The target is a 4'-phosphopantetheinyl transferase domain-containing protein from Hyphomonas: MLQDFRPFPKCGPAEPGAEGAWFWHSASGRLNEAVLSGADKVRISRLVSDEKRDQLGRNLSQRRELLSHLLAEPAADIAIAHDPEGRPFLPDFPDVSVSFSDSGTANALALVRSGKVGVDVETVRPIGWQAMLPMLSSEVEARDIRSAVEGVSGLAGFFRCWAAKEAILKSAGTGLKGGAPRIHLPREVISGQQDQFSLAHDGLTLRVEIFETGELVLSRAMSV

The starting design is a 64-residue minibinder: VTLEQKLELLASRSDEKLEKYIKYLLETYGIDALYGLKRYFEHKVDDISENVVRILEKVIKEAE

This is the structural model for those sequences.
Amino acid sequence: MLQDFRPFPKCGPAEPGAEGAWFWHSASGRLNEAVLSGADKVRISRLVSDEKRDQLGRNLSQRRELLSHLLAEPAADIAIAHDPEGRPFLPDFPDVSVSFSDSGTANALALVRSGKVGVDVETVRPIGWQAMLPMLSSEVEARDIRSAVEGVSGLAGFFRCWAAKEAILKSAGTGLKGGAPRIHLPREVISGQQDQFSLAHDGLTLRVEIFETGELVLSRAMSV
Amino acid sequence: VTLEQKLELLASRSDEKLEKYIKYLLETYGIDALYGLKRYFEHKVDDISENVVRILEKVIKEAE
């Protein structure tokens, strides 16, 4: 029994052997304790609130159920490790690249069977976005972001840029020095006129896609 | 890495290094940027983000 994992645009349903990206709301699904690893349970136990422990349990177990379906392996048998930069990987599936993201109850997972992938989900909401811009962008880019936020996009304009840069840097290998400000987003992407672009990085071409649904902004970056 | 990724990495390893980095962010970007980061991480549901918020609150309180 599989929770409805919604595909990103241009991606198909979550089926064995598929690659792509999916998003869902964890609150509508179940907590399946049987699939949680020992490490998952330790992470859950560190949270003080029963509500947050339940939510993290739902996030982690549903993530494992999706991986189980995509890989055709029992969920509890899928090892999830992290590299020195904190990126998840699957030791038993060395060619597979995965990326996870959450925001509130929203969750996203991306999986590719060759190359690299990053995914990000963001909830559009009031935050101190103006004060945060220097951490995210160059001076020229910050002007375009301010214009987008002050225009028809509203706060989604800020979160579009944040999500895209998160997805790119999750997909990138080592050495993207200078972080998010060194990634240059096309003006048309910042403005919301384009929902996709390509970026050259470390001898790879990354395809970046952004979309909005309800209160969410989502992005996937993948090597092509 | 993004700022989010850097904070999460430090939060998973060392409260002391995380606090030092957040103090650097305070000095570089100001207290309003830290309030933005706090609001951002408060919306995430995991043990690492909870630790990031805790140290942000500590540094903000000490600076006020």

The site includes an acidic cluster (Asp120, Glu122, Glu166) beside Trp162, a nonpolar patch around Met135, an edge formed by Gly104 and Thr123 to Gly128, and a basic patch (Arg43, Arg46, Lys52). All structures and effects on binding here are computed predictions, not measurements.

The first variant combines Leu3Lys, Tyr40Phe and Val45Gly. Leu3 rests on target Met135, Tyr40 hydrogen-bonds to target Glu122 and Trp162, and Val45 lies against target Lys52 and Gln55. Predicted affinity is far lower. No reliable pose emerges, so the cause is uncertain, though a charge beside Met135 or a looser loop could contribute.

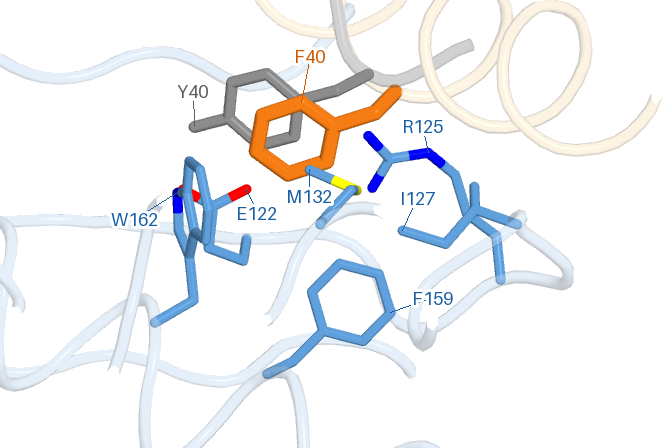
Tyr40Phe near target Glu122, Arg125 and Trp162, with the old side chain gray, the new one orange and target residues blue. Only one of the repeated predictions is pictured each time, with dashes for its possible hydrogen bonds; the text counts only contacts that most of the models share.

Tyr29Phe and Ala33Ile alter two residues on target Met135, which also touch Pro134 and Ala131, respectively. The pair is predicted to weaken binding greatly. The binder cannot be placed with confidence; isoleucine may crowd a space suited to alanine.

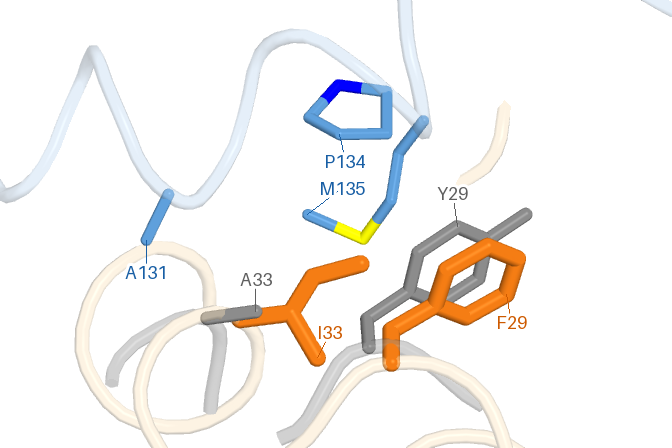
Tyr29Phe and Ala33Ile laid onto the earlier pose, with target Ala131, Pro134 and Met135.

Val1Met and Thr2Ser change the N-terminus, where Val1 touches target Glu85 and Thr2 meets target Glu166 and Leu169. Predicted affinity is much higher, and this becomes the working design. Met1 keeps the Glu85 contact and adds a backbone hydrogen bond with target Gly173, while Ser2 preserves threonine's hydrogen bond to Glu166. Removing two β-branched residues may let the terminus settle more closely.

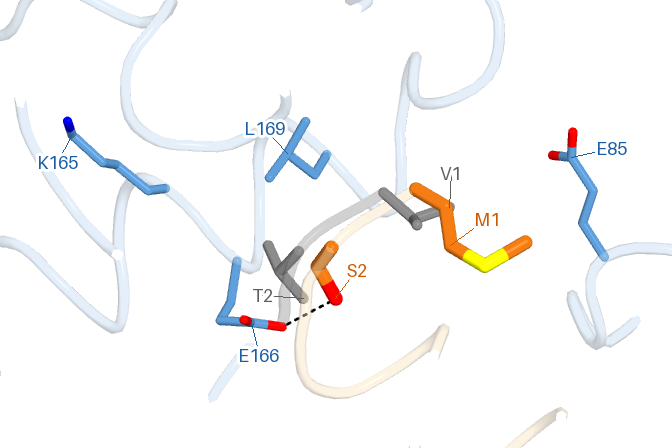
Val1Met and Thr2Ser beside target Glu85, Glu166 and Leu169.

Arg39Gln replaces a helix 3 residue that only grazes target Arg125, Pro126 and Ile127. It is predicted to strengthen binding and is carried forward. Gln39 lies against Ile127 and hydrogen-bonds to the backbone of target Gly128. A shorter, neutral amide probably suits this edge better than a positive charge near Arg125.

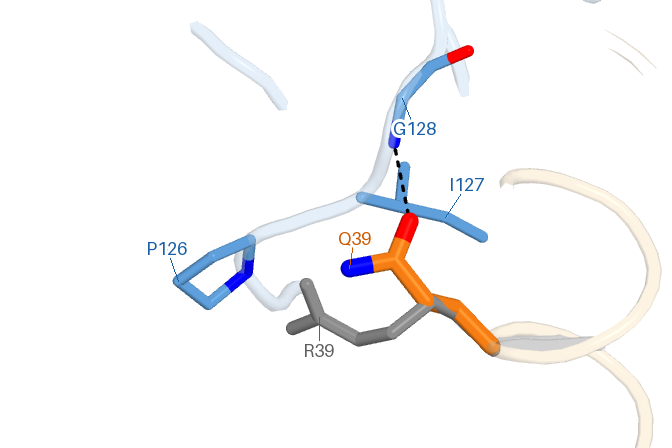
Arg39Gln with target Pro126, Ile127 and Gly128.

Next come Arg13Ser, Ala33Phe and Gln39Ser. Arg13 and Gln39 hydrogen-bond to the target backbone at Pro84 and Gly128, and Ala33 touches target Met135. Predicted affinity is lower. Both hydrogen bonds disappear, and although Phe33 reaches target Met132, binder Leu37 loses Met135. The added bulk apparently fails to repay these losses.

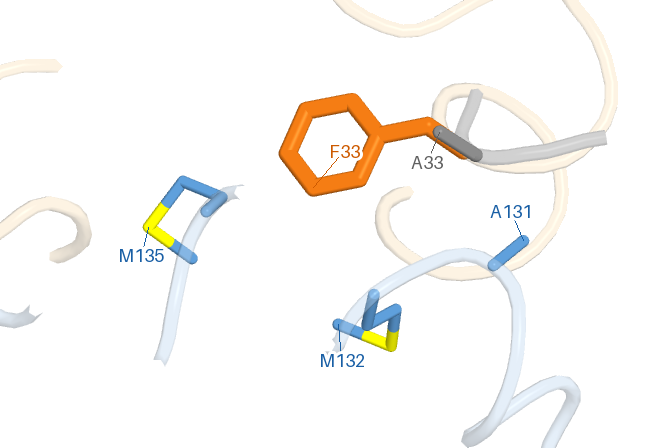
Ala33Phe among target Ala131, Met132 and Met135.

Ser2Lys, His43Gln and Lys44His replace residues that hydrogen-bond to target Glu166, Thr123 and the Asp102 backbone, respectively. Together they are predicted to weaken binding sharply. Gln43 keeps its hydrogen bonds, but Lys2 and His44 scarcely reach the target, and binder Met1 leaves Glu85. A dislodged N-terminus may account for part of the drop.

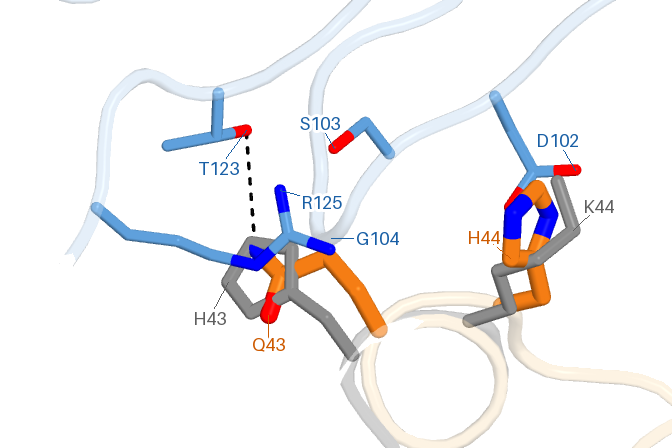
His43Gln and Lys44His near target Asp102, Gly104 and Thr123.

Asp32Trp is paired with His43Gln. Asp32 only brushes target Ala131, whereas His43 nestles among target Ser103, Gly104, Thr123 and Arg125. Predicted affinity falls steeply. Trp32 gains no real contact, and Gln43 loses both packing and its hydrogen bond at Thr123. That loss, an exposed tryptophan, or both could be responsible.

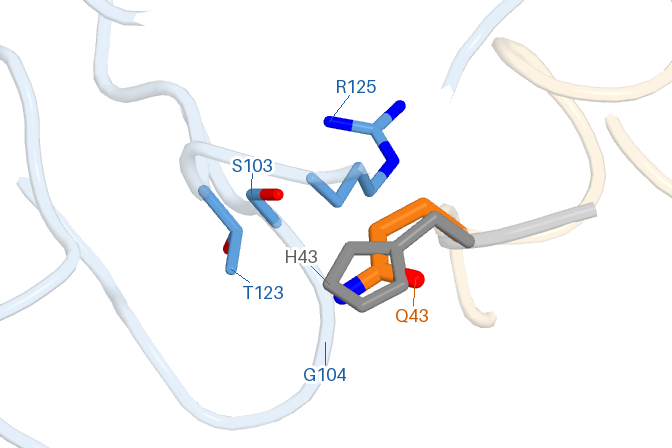
His43Gln with target Ser103, Gly104, Thr123 and Arg125.

Another variant carries Leu3Val, Glu4Lys and Tyr40Phe. Leu3 touches target Met135, Glu4 sits close to the target's acidic cluster, and Tyr40 hydrogen-bonds to target Glu122 and Trp162. Predicted affinity is higher, and all three enter the working design. Val3 keeps Met135, and Phe40 still lies against Glu122 and Trp162 without the hydroxyl. Lys4 packs against Trp162 and forms a salt bridge with target Glu166, despite nearby target Lys170. Binder Gln5 gains a hydrogen bond to Glu166, and binder Lys44 a salt bridge to Asp102. Turning repulsion into attraction at position 4 is the likeliest explanation, though no variant isolates it.

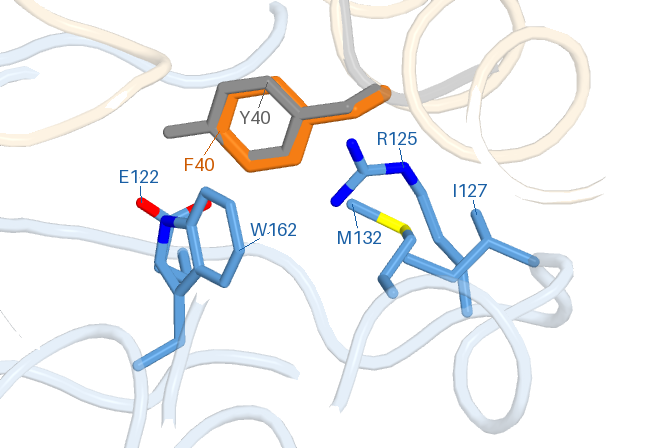
Tyr40Phe beside target Glu122, Arg125 and Trp162.

Leu9Phe and Asp46Ile follow. Leu9 contacts target Glu85, while Asp46 rests on target Leu56 near the like charge of Asp102. The combination is predicted to weaken binding. Phe9 adds target Pro84, but Ile46 makes little contact and binder Lys44 loses its salt bridge. Disturbing the loop around position 46 may outweigh any relief of repulsion.

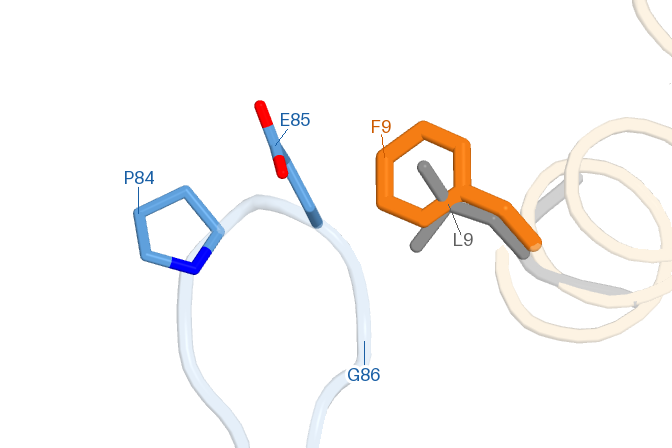
Leu9Phe against target Pro84, Glu85 and Gly86.

Lys44Ile alone replaces a residue with a salt bridge to target Asp102 and a hydrogen bond to its backbone. Predicted affinity is about the same, and the working design keeps lysine. Ile44 hardly meets Asp102, while binder Asp46 gains a salt bridge with target Arg43. Either the lysine's contacts contribute little or the new pairing compensates.

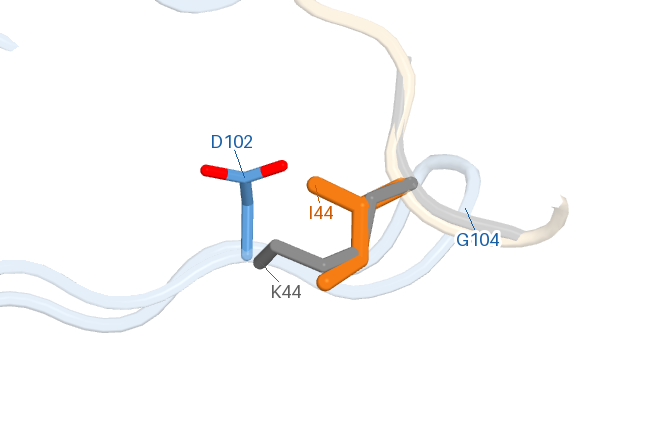
Lys44Ile near target Asp102 and Gly104.

Leu37Lys, Ile48Leu and Glu50Leu are tried together. Leu37 sits on target Met135, Ile48 skims target Arg43, and Glu50 touches target Leu47 and pairs with Lys52. Binding is predicted to be much weaker. There is no dependable pose to interpret, but lysine is plausibly a poor match for the nonpolar patch.

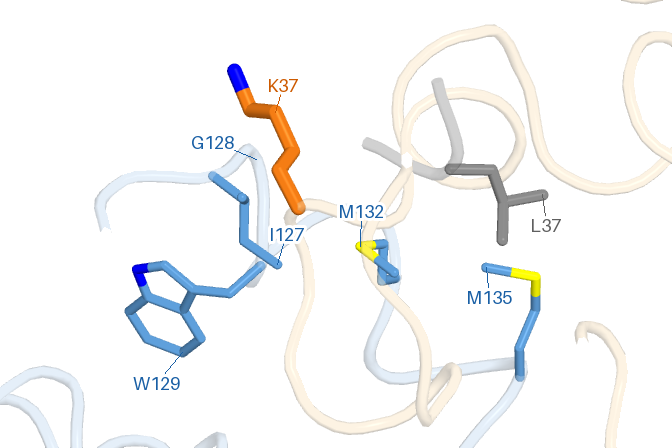
Leu37Lys laid onto the earlier pose, with target Ile127, Met132 and Met135.

Ser2Ile, Tyr29Arg and Gln39Tyr span three regions. Ser2 hydrogen-bonds to target Glu166, Tyr29 covers target Pro134 and Met135, and Gln39 engages target Ile127 and Gly128. Predicted affinity is far lower. Ile2 contacts target Gly179 instead, Arg29 retains only Met135, and Tyr39 makes only glancing contact. Binder Gln5 also loses its bond to Glu166, so the loss of several polar anchors is a likely cause.

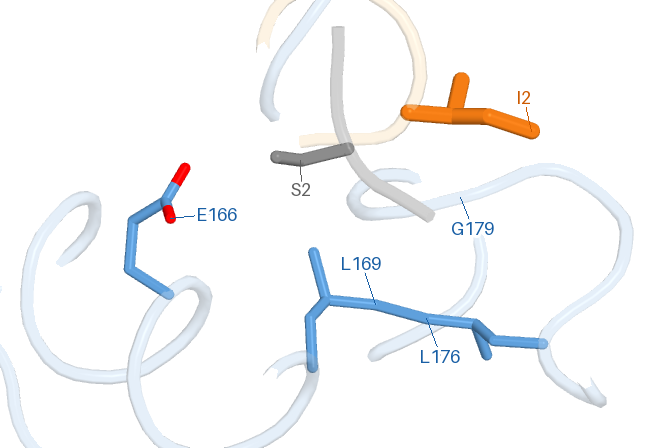
Ser2Ile with target Glu166, Leu169 and Gly179.

Val45Glu changes a loop residue lying against target Lys52 and Gln55. Predicted binding is essentially unchanged, and valine stays. Glu45 touches Gln55 and Gly104, and binder Lys4 gains a salt bridge to target Glu122. This position seems not to require a nonpolar side chain.

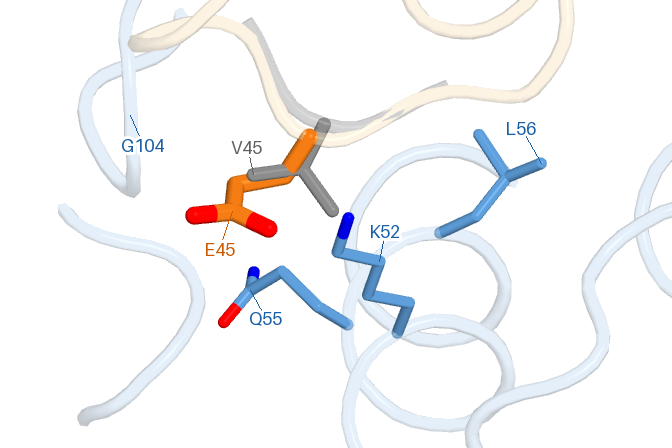
Val45Glu among target Lys52, Gln55 and Gly104.

Ser2Asn, Gln5Arg and Ala33Val replace two hydrogen-bond partners of target Glu166 and a residue touching target Ala131. The set is predicted to weaken binding. Asn2 keeps its bond and Val33 adds target Met135, but Arg5 loses Glu166 and lies loosely near target Glu85 and Lys170. That lost bond may matter, and extra positive charge near the acidic cluster does not appear sufficient.

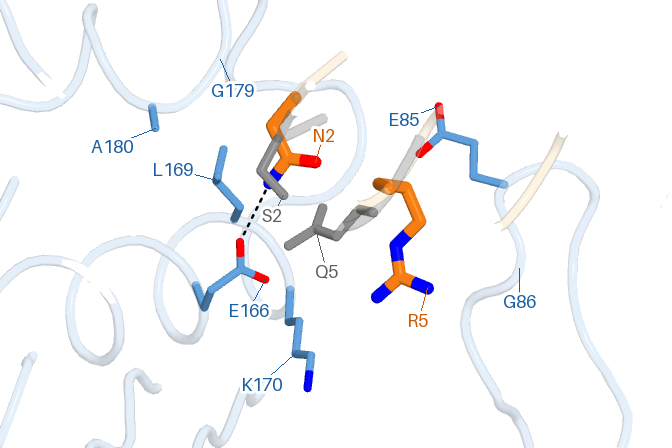
Gln5Arg and Ser2Asn near target Glu85, Glu166 and Lys170.

Gly36Asn, His43Gln and Asp47Glu come next. Gly36 lightly contacts target Gly128 and Met132, His43 bonds to target Gly104 and Thr123, and Asp47 forms salt bridges with target Arg43 and Arg46. Predicted affinity is lower. Asn36 takes over the Gly128 backbone bond from binder Gln39, Gln43 loses Thr123, and Glu47 bridges only to Arg43. The new contacts probably do not offset those given up.

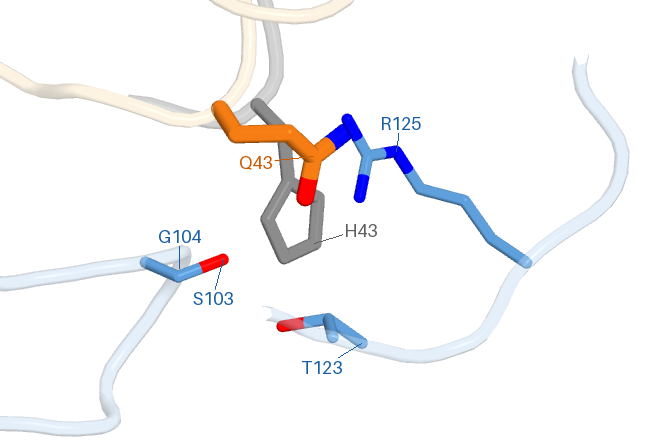
His43Gln beside target Ser103, Gly104, Thr123 and Arg125.

Arg13Met, Asp32Lys and Glu50Val alter three charged residues. Arg13 bonds to the backbone of target Pro84, Asp32 grazes target Ala131, and Glu50 pairs with target Lys52. Predicted affinity is roughly level, so none is kept. Met13 has no stable contact, Lys32 stays peripheral, and Val50 lies against target Leu47 and Lys52. The lost polar contacts appear dispensable, unless the replacements offset one another.

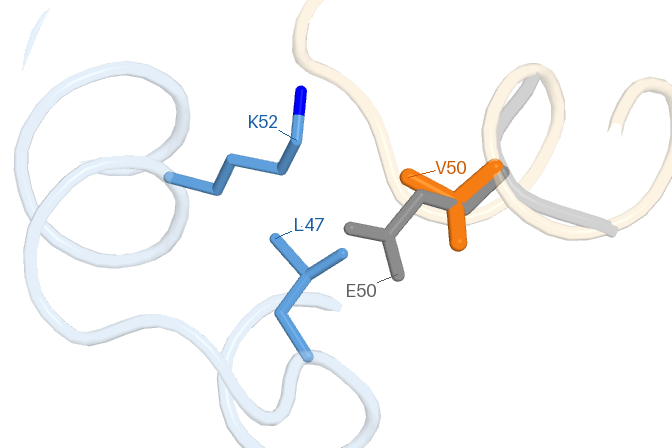
Glu50Val against target Leu47 and Lys52.

The best design overall carries Val1Met, Thr2Ser, Leu3Val, Glu4Lys, Arg39Gln and Tyr40Phe, with a confidently modelled interface and far higher predicted affinity than the start: MSVKQKLELLASRSDEKLEKYIKYLLETYGIDALYGLKQFFEHKVDDISENVVRILEKVIKEAE

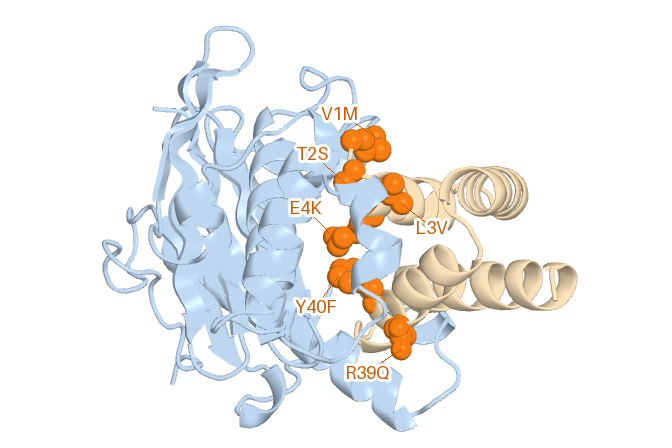
The final complex, with the target pale blue, the binder pale orange and side chains that differ from the start as orange spheres.

The predictions favor a binder whose N-terminus complements target Glu166: a small hydrogen-bonding residue at position 2, lysine at 4 and glutamine at 5, with methionine at 1 against target Glu85. On helix 3 they favor glutamine at 39 for the target backbone at Gly128, the only gain traced to a single replacement. They also favor an aromatic ring at 40 against target Trp162 and histidine at 43 between target Gly104 and Thr123. The target's Met135 patch appears to want nonpolar surfaces at binder positions 3, 29 and 37, with alanine at 33, while aspartate at 47 reaches both target Arg43 and Arg46.

Binder positions 44 and 45 tolerate some change, as 13 and 50 may. The things to avoid, all inferred from combined replacements, are an acid facing the acidic cluster, charges on the Met135 patch, larger side chains at 2 or 33, and glutamine in place of His43.